The target is 6,7-dimethyl-8-ribityllumazine synthase, a bacterial enzyme of riboflavin biosynthesis. The site combines helical surface with neighbouring loops, one near the N-terminus and another rich in aspartate.

Target sequence: MKEFKNSLNGSGLKVAIAVARFNEVVTDRLLEGAVRELETLGVDSDDIAVAHVPGAFELPGLCRRFVDSGDYDAVIALGAVIRGETGHYDVVVNNSTGGIASLAAEGKVPVILGILTTDTVDQAMNRAGLKAGNLGCNWARTAVEMVNLYKQIGK

Starting design, a 94-residue minibinder: MKEIRYGNLIIETEIVKDNKGNQFLLMEMFRVDEDDGSEELLASAAAKFKPDPSGPGKWEVASTSIFFEDNITDDEKAVFDQFFDMFIEEVLNQ

Folding the sequences together gives this model.
């Protein structure tokens, strides 16, 4: 039985981050966590690209532009959607997460789905570094690990 | 890459250097299944070191990151933390 070994070595990687401004108090913290973790894992600050979009609905299109450019080893989508508004937000969540999932499944480079969905802003803040760690950090780790896994498969 | 066996635990480390003068410590710990020898990831950590302005060959910790998998025990966390601290000190004292 062959098991591929995971690696958190981010040295030499180029990473693009698409981040939604809607709920920016949350998404700014997710971005901060993701960037800090990428740098801790060895990704050069000059090799991290960040672009902001108005809301989660715009994330799949930007992520596709990053993937299709061929310039990045991985793409991270960051967003936050707080439940309790209208049925409009459920449609936005389904379309944005579906678009990102479809892009990720194409397998060109890892595309990391980093959209928080919570009932309240406080719940989202707790997952963005207030009480329970910062999921932006976790998603950055996932990006690096997946790039290194892809390098071992399909060279 | 360095590997240490500690009972049924395996600790693996890697030191990476970049072209800008930084060093990075990567560390993972696995539990070995006694029946089939398979390895289960329990924890991972990273530390970024930058040159200390006090002199060449001196290092300071710029940032650290630790992640524990859900199945890790408190005793295993303590082992991981002790090894992580030990390897950080090795970099600082090289």
């Amino acid at each position: 039985m062959k098991e591929f070994k995971n690696s958190l070595n981010g040295s030499g990687l180029k990473v693009a981050i698409a981040v939604a401004r809607f709920n920016e108090v949350v998404t700014d913290r997710l971005l901060e966590g993701a960037v800090r973790e990428l740098e801790t894992l060895g990704v050069d600050s000059d090799d991290i690209a960040v672009a902001h979009v108005p809301g989660a609905f715009e994330l799949p299109g930007l992520c596709r532009r990053f993937v299709d450019s061929g310039d990045y080893d991985a793409v991270i989508a960051l967003g936050a959607v707080i439940r309790g508004e209208t049925g409009h937000y459920d449609v936005v969540v389904n379309n944005s997460t579906g678009g990102i999932a479809s892009l990720a499944a194409e397998g060109k480079v890892p595309v990391i789905l980093g959209i928080l969905t919570t009932d309240t802003v406080d719940q989202a803040m707790n997952r963005a570094g207030l009480k329970a760690g910062n999921l932006g950090c976790n998603w950055a780790r996932t990006a690096v690990e997946m790039v290194n896994l892809y390098k071992q498969i399909g060279k | 890459m360095k590997e240490i066996r500690y009972g049924n635990l395996i600790i693996e480390t890697e030191i990476v250097k970049d072209n800008k003068g930084n060093q990075f410590l990567l560390m993972e710990m696995f539990r070995v299944d006694e029946d089939d020898g398979s390895e289960e990831l329990l924890a991972s950590a990273a530390a970024k070191f930058k040159p200390d302005p006090s002199g060449p060959g001196k290092w300071e910790v710029a940032s650290t990151s630790i992640f524990f998998e859900d199945n890790i025990t408190d005793d295993e966390k303590a082992v991981f933390d002790q090894f992580f601290d030990m390897f950080i000190e090795e970099v600082l004292n090289q």

Every structure and outcome here comes from prediction, and nothing has been measured at the bench.

The binder initially meets the target with a β-sheet. Its Val16, Phe24 and Leu26 lie against target loops, while its Ser44, Ser63, Ser65 and Phe67 reach the helices. Binder Glu12 pairs with target Lys5, and Lys20, in a binder loop, pairs with target Asp44 and Asp46. All substitutions are in the binder, and each mutant is made from, and compared with, the best design so far.

The first mutant combines Leu26His, Ala46Asn and Thr64Glu, all on strands. Leu26 rests against target Leu8 and Asn9, Ala46 grazes target Thr40 and Leu41, and Thr64 grazes target Arg36 and Thr40. The modelled interface deteriorates sharply, and the starting design stays. No reliable binding position emerges, so the contacts cannot show which substitution is responsible.

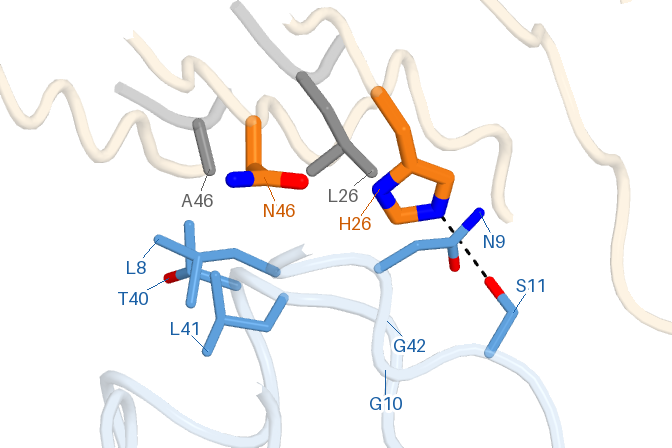
Leu26His and Ala46Asn near target Leu8, Asn9, Thr40 and Leu41, with old side chains in gray, new ones in orange and target residues in blue. Each close-up shows one of several predicted models, with close polar atoms joined by dashes; the text counts only contacts that most of the models share.

Next come Lys48Asn, Ser63Gln and Phe67Asp. Lys48 on strand 4 brushes target Glu39 and Thr40; on strand 5, Ser63 hydrogen-bonds to target Thr40 and Phe67 leans on target Arg141. The set is predicted to be harmless, but brings no gain and is dropped. The binder docks differently, with Asn48 near target Val121 and Asp122, Gln63 against target Thr120, and Asp67 making a hydrogen bond to target Asn126 and a salt bridge to target Arg127. The tie therefore says little about what the original site tolerates.

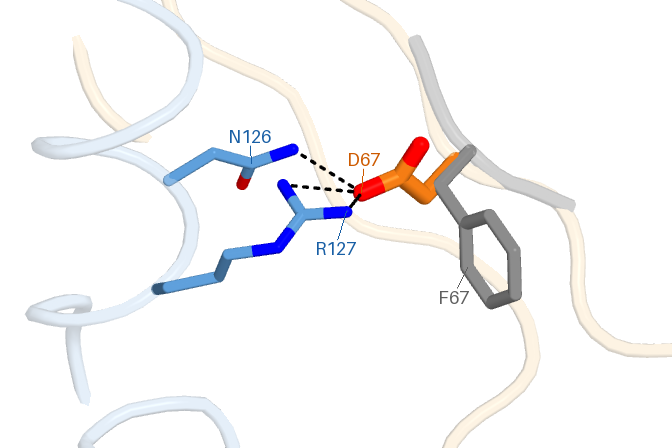
Phe67Asp with target Asn126 and Arg127, the earlier binder overlaid on the mutant.

Ala46Leu enlarges the strand 4 side chain that just reaches target Thr40 and Leu41. This is predicted to be very harmful, and alanine stays. The binder can no longer be placed with confidence. Perhaps the sheet lies too close to the target helix here for much more than a methyl group: a light contact need not mean spare room.

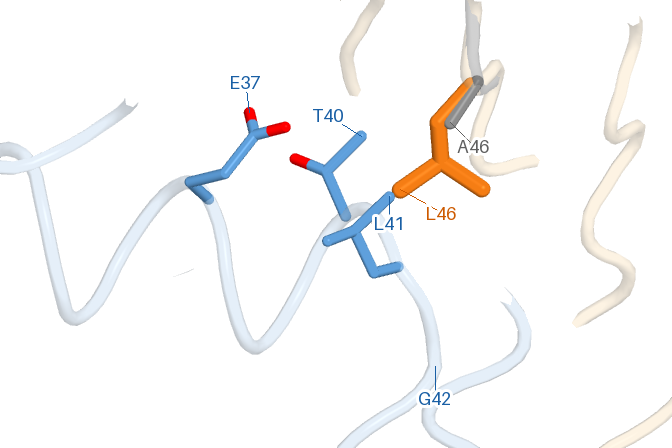
Ala46Leu overlaid on the earlier complex, beside target Glu37, Thr40, Leu41 and Gly42.

On strand 3, Phe24Val replaces a ring that lies against target Gly42. The modelled interface improves, making this the best design so far. Val24 nestles against target Leu41. Elsewhere, the backbone of binder Lys17 hydrogen-bonds to target Ser11, and binder Lys48 bonds to the backbone of target Glu39 while contacting target Thr40. The smaller side chain, well suited to a strand, may let the sheet settle closer.

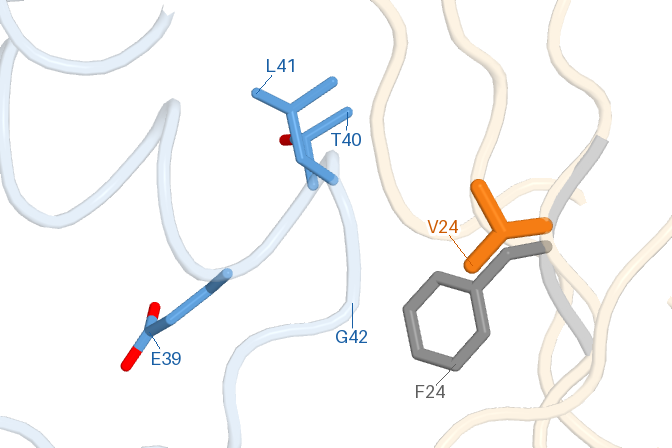
Phe24Val beside target Glu39, Thr40, Leu41 and Gly42.

The following mutant carries Asp18Asn, Asn19Lys and Lys48Leu. Asp18 on strand 2 contacts target Gly42, Asn19 in the adjoining loop skims target Ser11, Gly12, Asp44 and Asp47, and Lys48 has the contacts just described. Together they are predicted to be helpful, and all three are carried forward. Asn18 only brushes target Ser11 and Gly42, Lys19 lies against target Asp44 and forms a salt bridge with target Asp47, and Leu48 rests on target Thr40. The Lys17 backbone bond is lost. Removing an acid and adding a base beside an acidic loop plausibly helps, though no substitution can be credited individually.

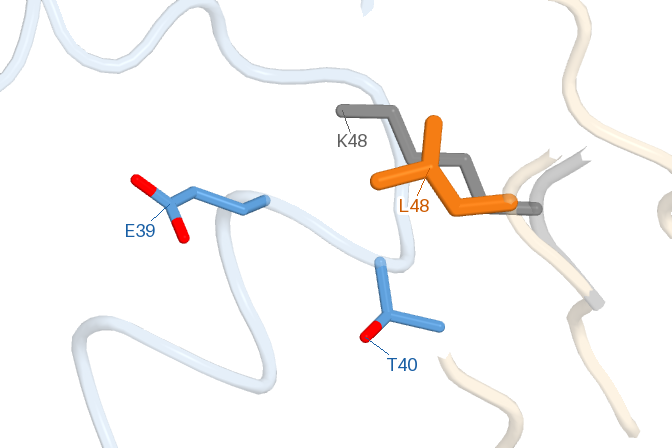
Lys48Leu beside target Glu39 and Thr40.

Leu26His, now alone, changes the strand 3 residue covering target Leu8 and Asn9. The modelled interface deteriorates, so leucine stays. His26 hydrogen-bonds to target Asn9 and contacts both it and target Leu41, but leaves Leu8. Other binder contacts shift: Val16 moves from target Asn9 to Ser11, Val24 moves from target Leu41 to Gly42, Phe30 reaches target Lys5, and Lys20 stops packing against target Asp44. In this design, the new bond apparently does not repay the disturbed packing.

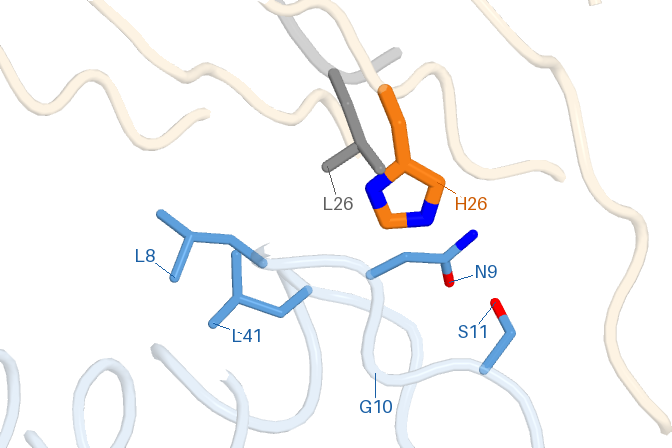
Leu26His among target Leu8, Asn9, Gly10, Ser11 and Leu41.

Asn18Lys puts a positive charge where asparagine lightly touches target Ser11 and Gly42. It is predicted to be harmful and is discarded. Lys18 itself looks well connected, with hydrogen bonds to target Ser11 and the Gly42 backbone and a salt bridge to target Asp44. However, binder Lys20 loses its packing against target Asp44 and its bridge to target Asp46. The lysines may be competing for the same acidic patch.

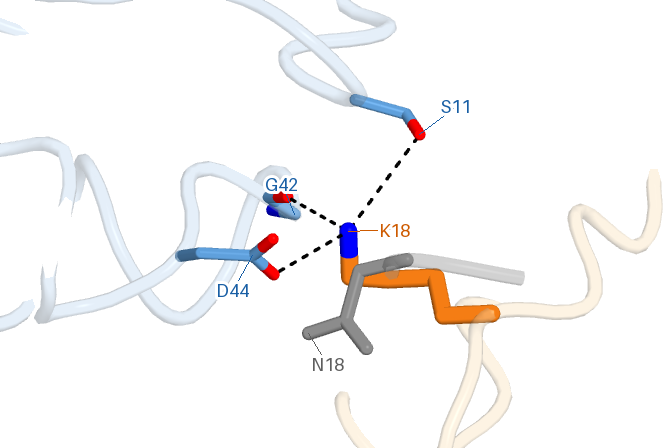
Asn18Lys with target Ser11, Gly42 and Asp44.

Glu28Tyr alters a strand 3 residue that has no consistent partner on the target. The modelled interface improves, and Tyr28 joins the best design so far. The tyrosine lies against target Leu8 and hydrogen-bonds to its backbone, although binder Phe67 gives up a contact with target Asn138. Tyrosine probably suits this loop because it offers a ring for the nonpolar side chain and a hydroxyl for the main chain.

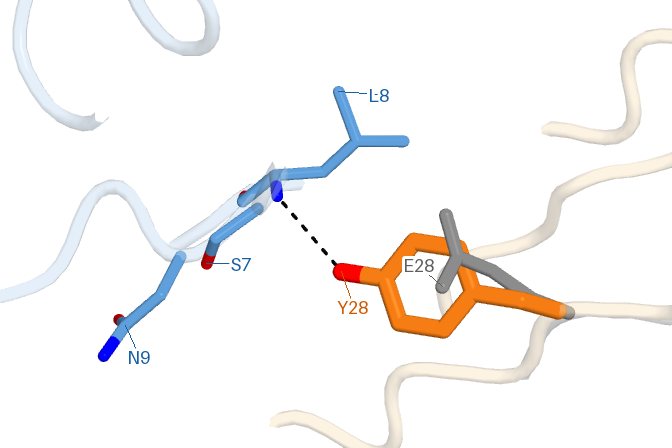
Glu28Tyr beside target Ser7, Leu8 and Asn9.

Lys20Gln, Ala46Ile and Ser65Asn arrive together. Lys20 contacts target Asp44 and pairs with target Asp46, Ala46 grazes target Thr40 and Leu41, and Ser65 hydrogen-bonds to target Glu37. The combination is predicted to be very harmful and is dropped. There is no dependable complex to inspect. Crowding at binder position 46 would agree with Ala46Leu, but the other substitutions may contribute.

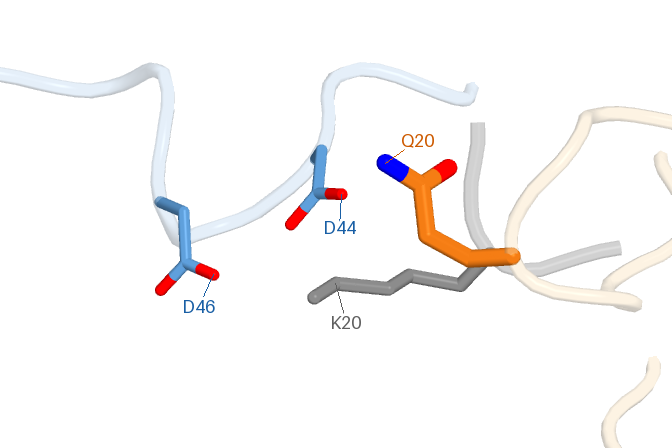
Lys20Gln overlaid on the earlier complex, near target Asp44 and Asp46.

Another mutant joins Glu12Met, Leu26Val and Ala46Met. Glu12 on strand 2 pairs with target Lys5, Leu26 covers target Leu8 and Asn9, and Ala46 still sits by target Thr40 and Leu41. The modelled interface deteriorates severely, and none is kept. Again the binder's placement is uncertain. An enlarged residue 46 is the recurring suspect, though it is not isolated here.

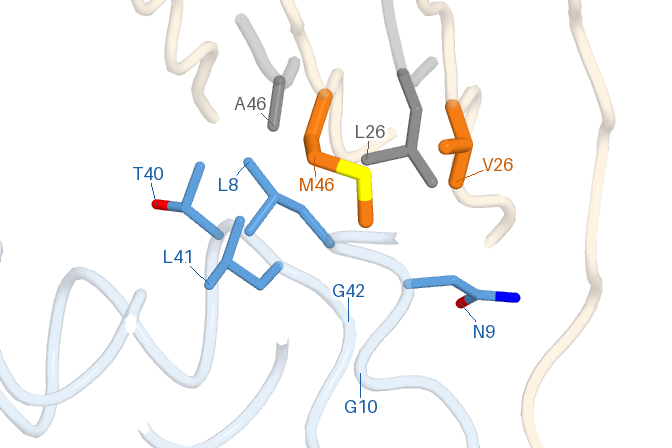
Ala46Met and Leu26Val near target Leu8, Asn9, Thr40 and Leu41.

Leu26His returns with Tyr28 present, once more replacing the leucine against target Leu8 and Asn9. This time it is predicted to be harmless, but without a gain leucine remains. His26 contacts target Asn9 and Leu41. Tyr28 may now cover target Leu8 well enough to make the leucine dispensable, an example of how a substitution's effect can depend on its neighbours.

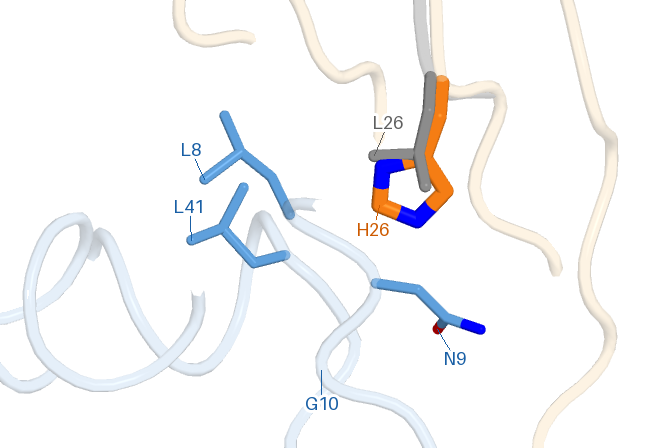
Leu26His with target Leu8, Asn9, Gly10 and Leu41.

Ser65Asn by itself lengthens the strand 5 side chain bonded to target Glu37. The modelled interface deteriorates, and serine is retained. Asn65 keeps the hydrogen bond and even adds packing against that glutamate, so the contacts do not explain the loss.

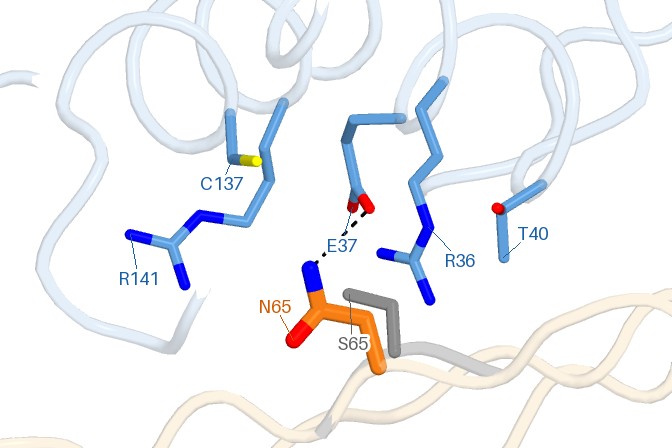
Ser65Asn among target Arg36, Glu37, Thr40, Cys137 and Arg141.

Glu12Ile, Lys17Thr and Lys20Arg change, respectively, the partner of target Lys5, a faint contact with target Ser11, and the residue engaging target Asp44 and Asp46. The modelled interface is about as good as before, and the set is not adopted. Ile12 has no lasting contact, Thr17 still skims target Ser11, and Arg20 forms salt bridges with both aspartates. A loss and a gain may cancel, or each may matter little.

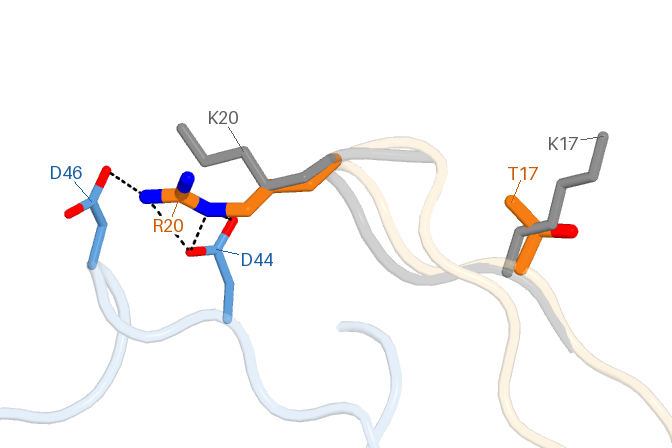
Lys20Arg and Lys17Thr, shown with target Asp44 and Asp46.

Glu12Asp shortens the acid paired with target Lys5. It is predicted to be harmless, and the best design so far stands. Asp12 makes no steady contact, which suggests that this salt bridge contributes little, as is common for charge pairs exposed to water.

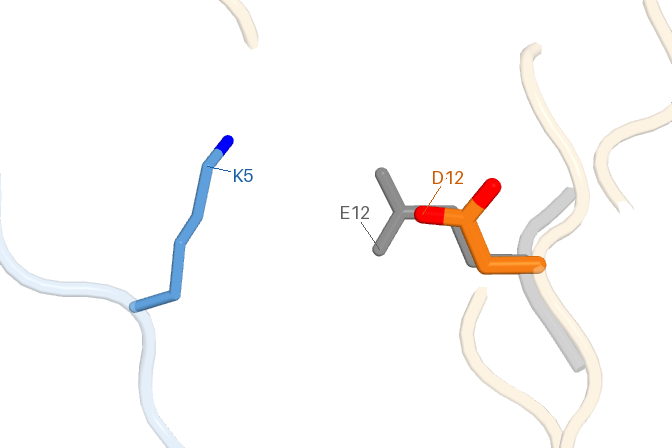
Glu12Asp with target Lys5.

Thr64Gln replaces the strand 5 residue at the fringe of target Arg36 and Thr40. The predicted effect is neutral, and threonine stays. Gln64 only brushes target Thr40, so neither side chain seems to do much at the interface.

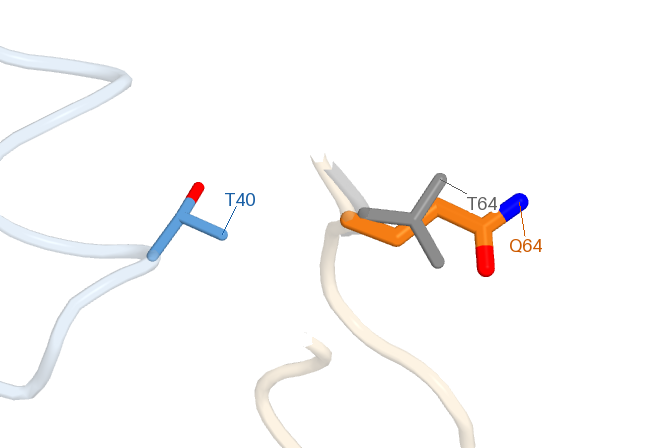
Thr64Gln beside target Thr40.

Glu12Asp, Ser65Ala and Phe67His alter the residues facing target Lys5, Glu37 and Arg141, respectively. This mutant is predicted to be harmful and is set aside. Asp12 loses the salt bridge, Ala65 merely grazes target Glu37 and Thr40, and His67 both lies against and hydrogen-bonds to target Arg141. Since Glu12Asp alone is tolerated, the cost probably comes from the missing serine hydroxyl, the changed ring, or both.

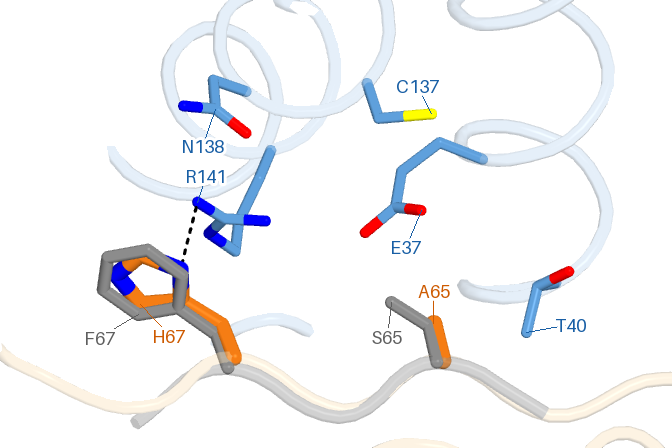
Phe67His and Ser65Ala near target Glu37, Thr40, Cys137, Asn138 and Arg141.

The best design overall carries Asp18Asn, Asn19Lys, Phe24Val, Glu28Tyr and Lys48Leu. Its modelled interface is far better than the starting one and is predicted with confidence.

Final sequence: MKEIRYGNLIIETEIVKNKKGNQVLLMYMFRVDEDDGSEELLASAAALFKPDPSGPGKWEVASTSIFFEDNITDDEKAVFDQFFDMFIEEVLNQ

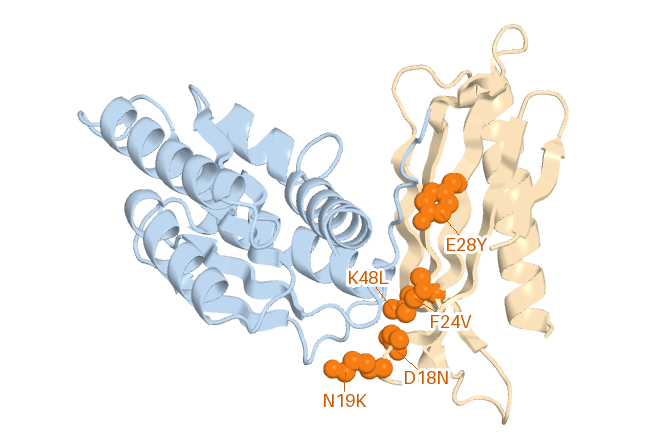
The whole final complex, with the target in pale blue, the binder in pale orange and side chains that differ from the start as orange spheres.

Against this target, the predictions favor a sheet with compact nonpolar side chains: binder Val24 on target Leu41, Leu48 on target Thr40, and Val16 and Leu26 along the target's N-terminal loop. Tyrosine at binder position 28 adds both packing and a backbone hydrogen bond at target Leu8. Along the helices, the favored design keeps small hydroxyls at positions 63 and 65 for target Thr40 and Glu37, and Phe67 against target Arg141. The target's acidic loop is met by positive side chains at binder positions 19 and 20, whereas the salt bridge to target Lys5 appears optional.

The predictions argue against a further lysine at binder position 18, phenylalanine at 24, asparagine at 65, and histidine at 26 unless Tyr28 is present. Above all, they favor keeping alanine at binder position 46, since every mutant with a larger residue there loses a reliable binding position.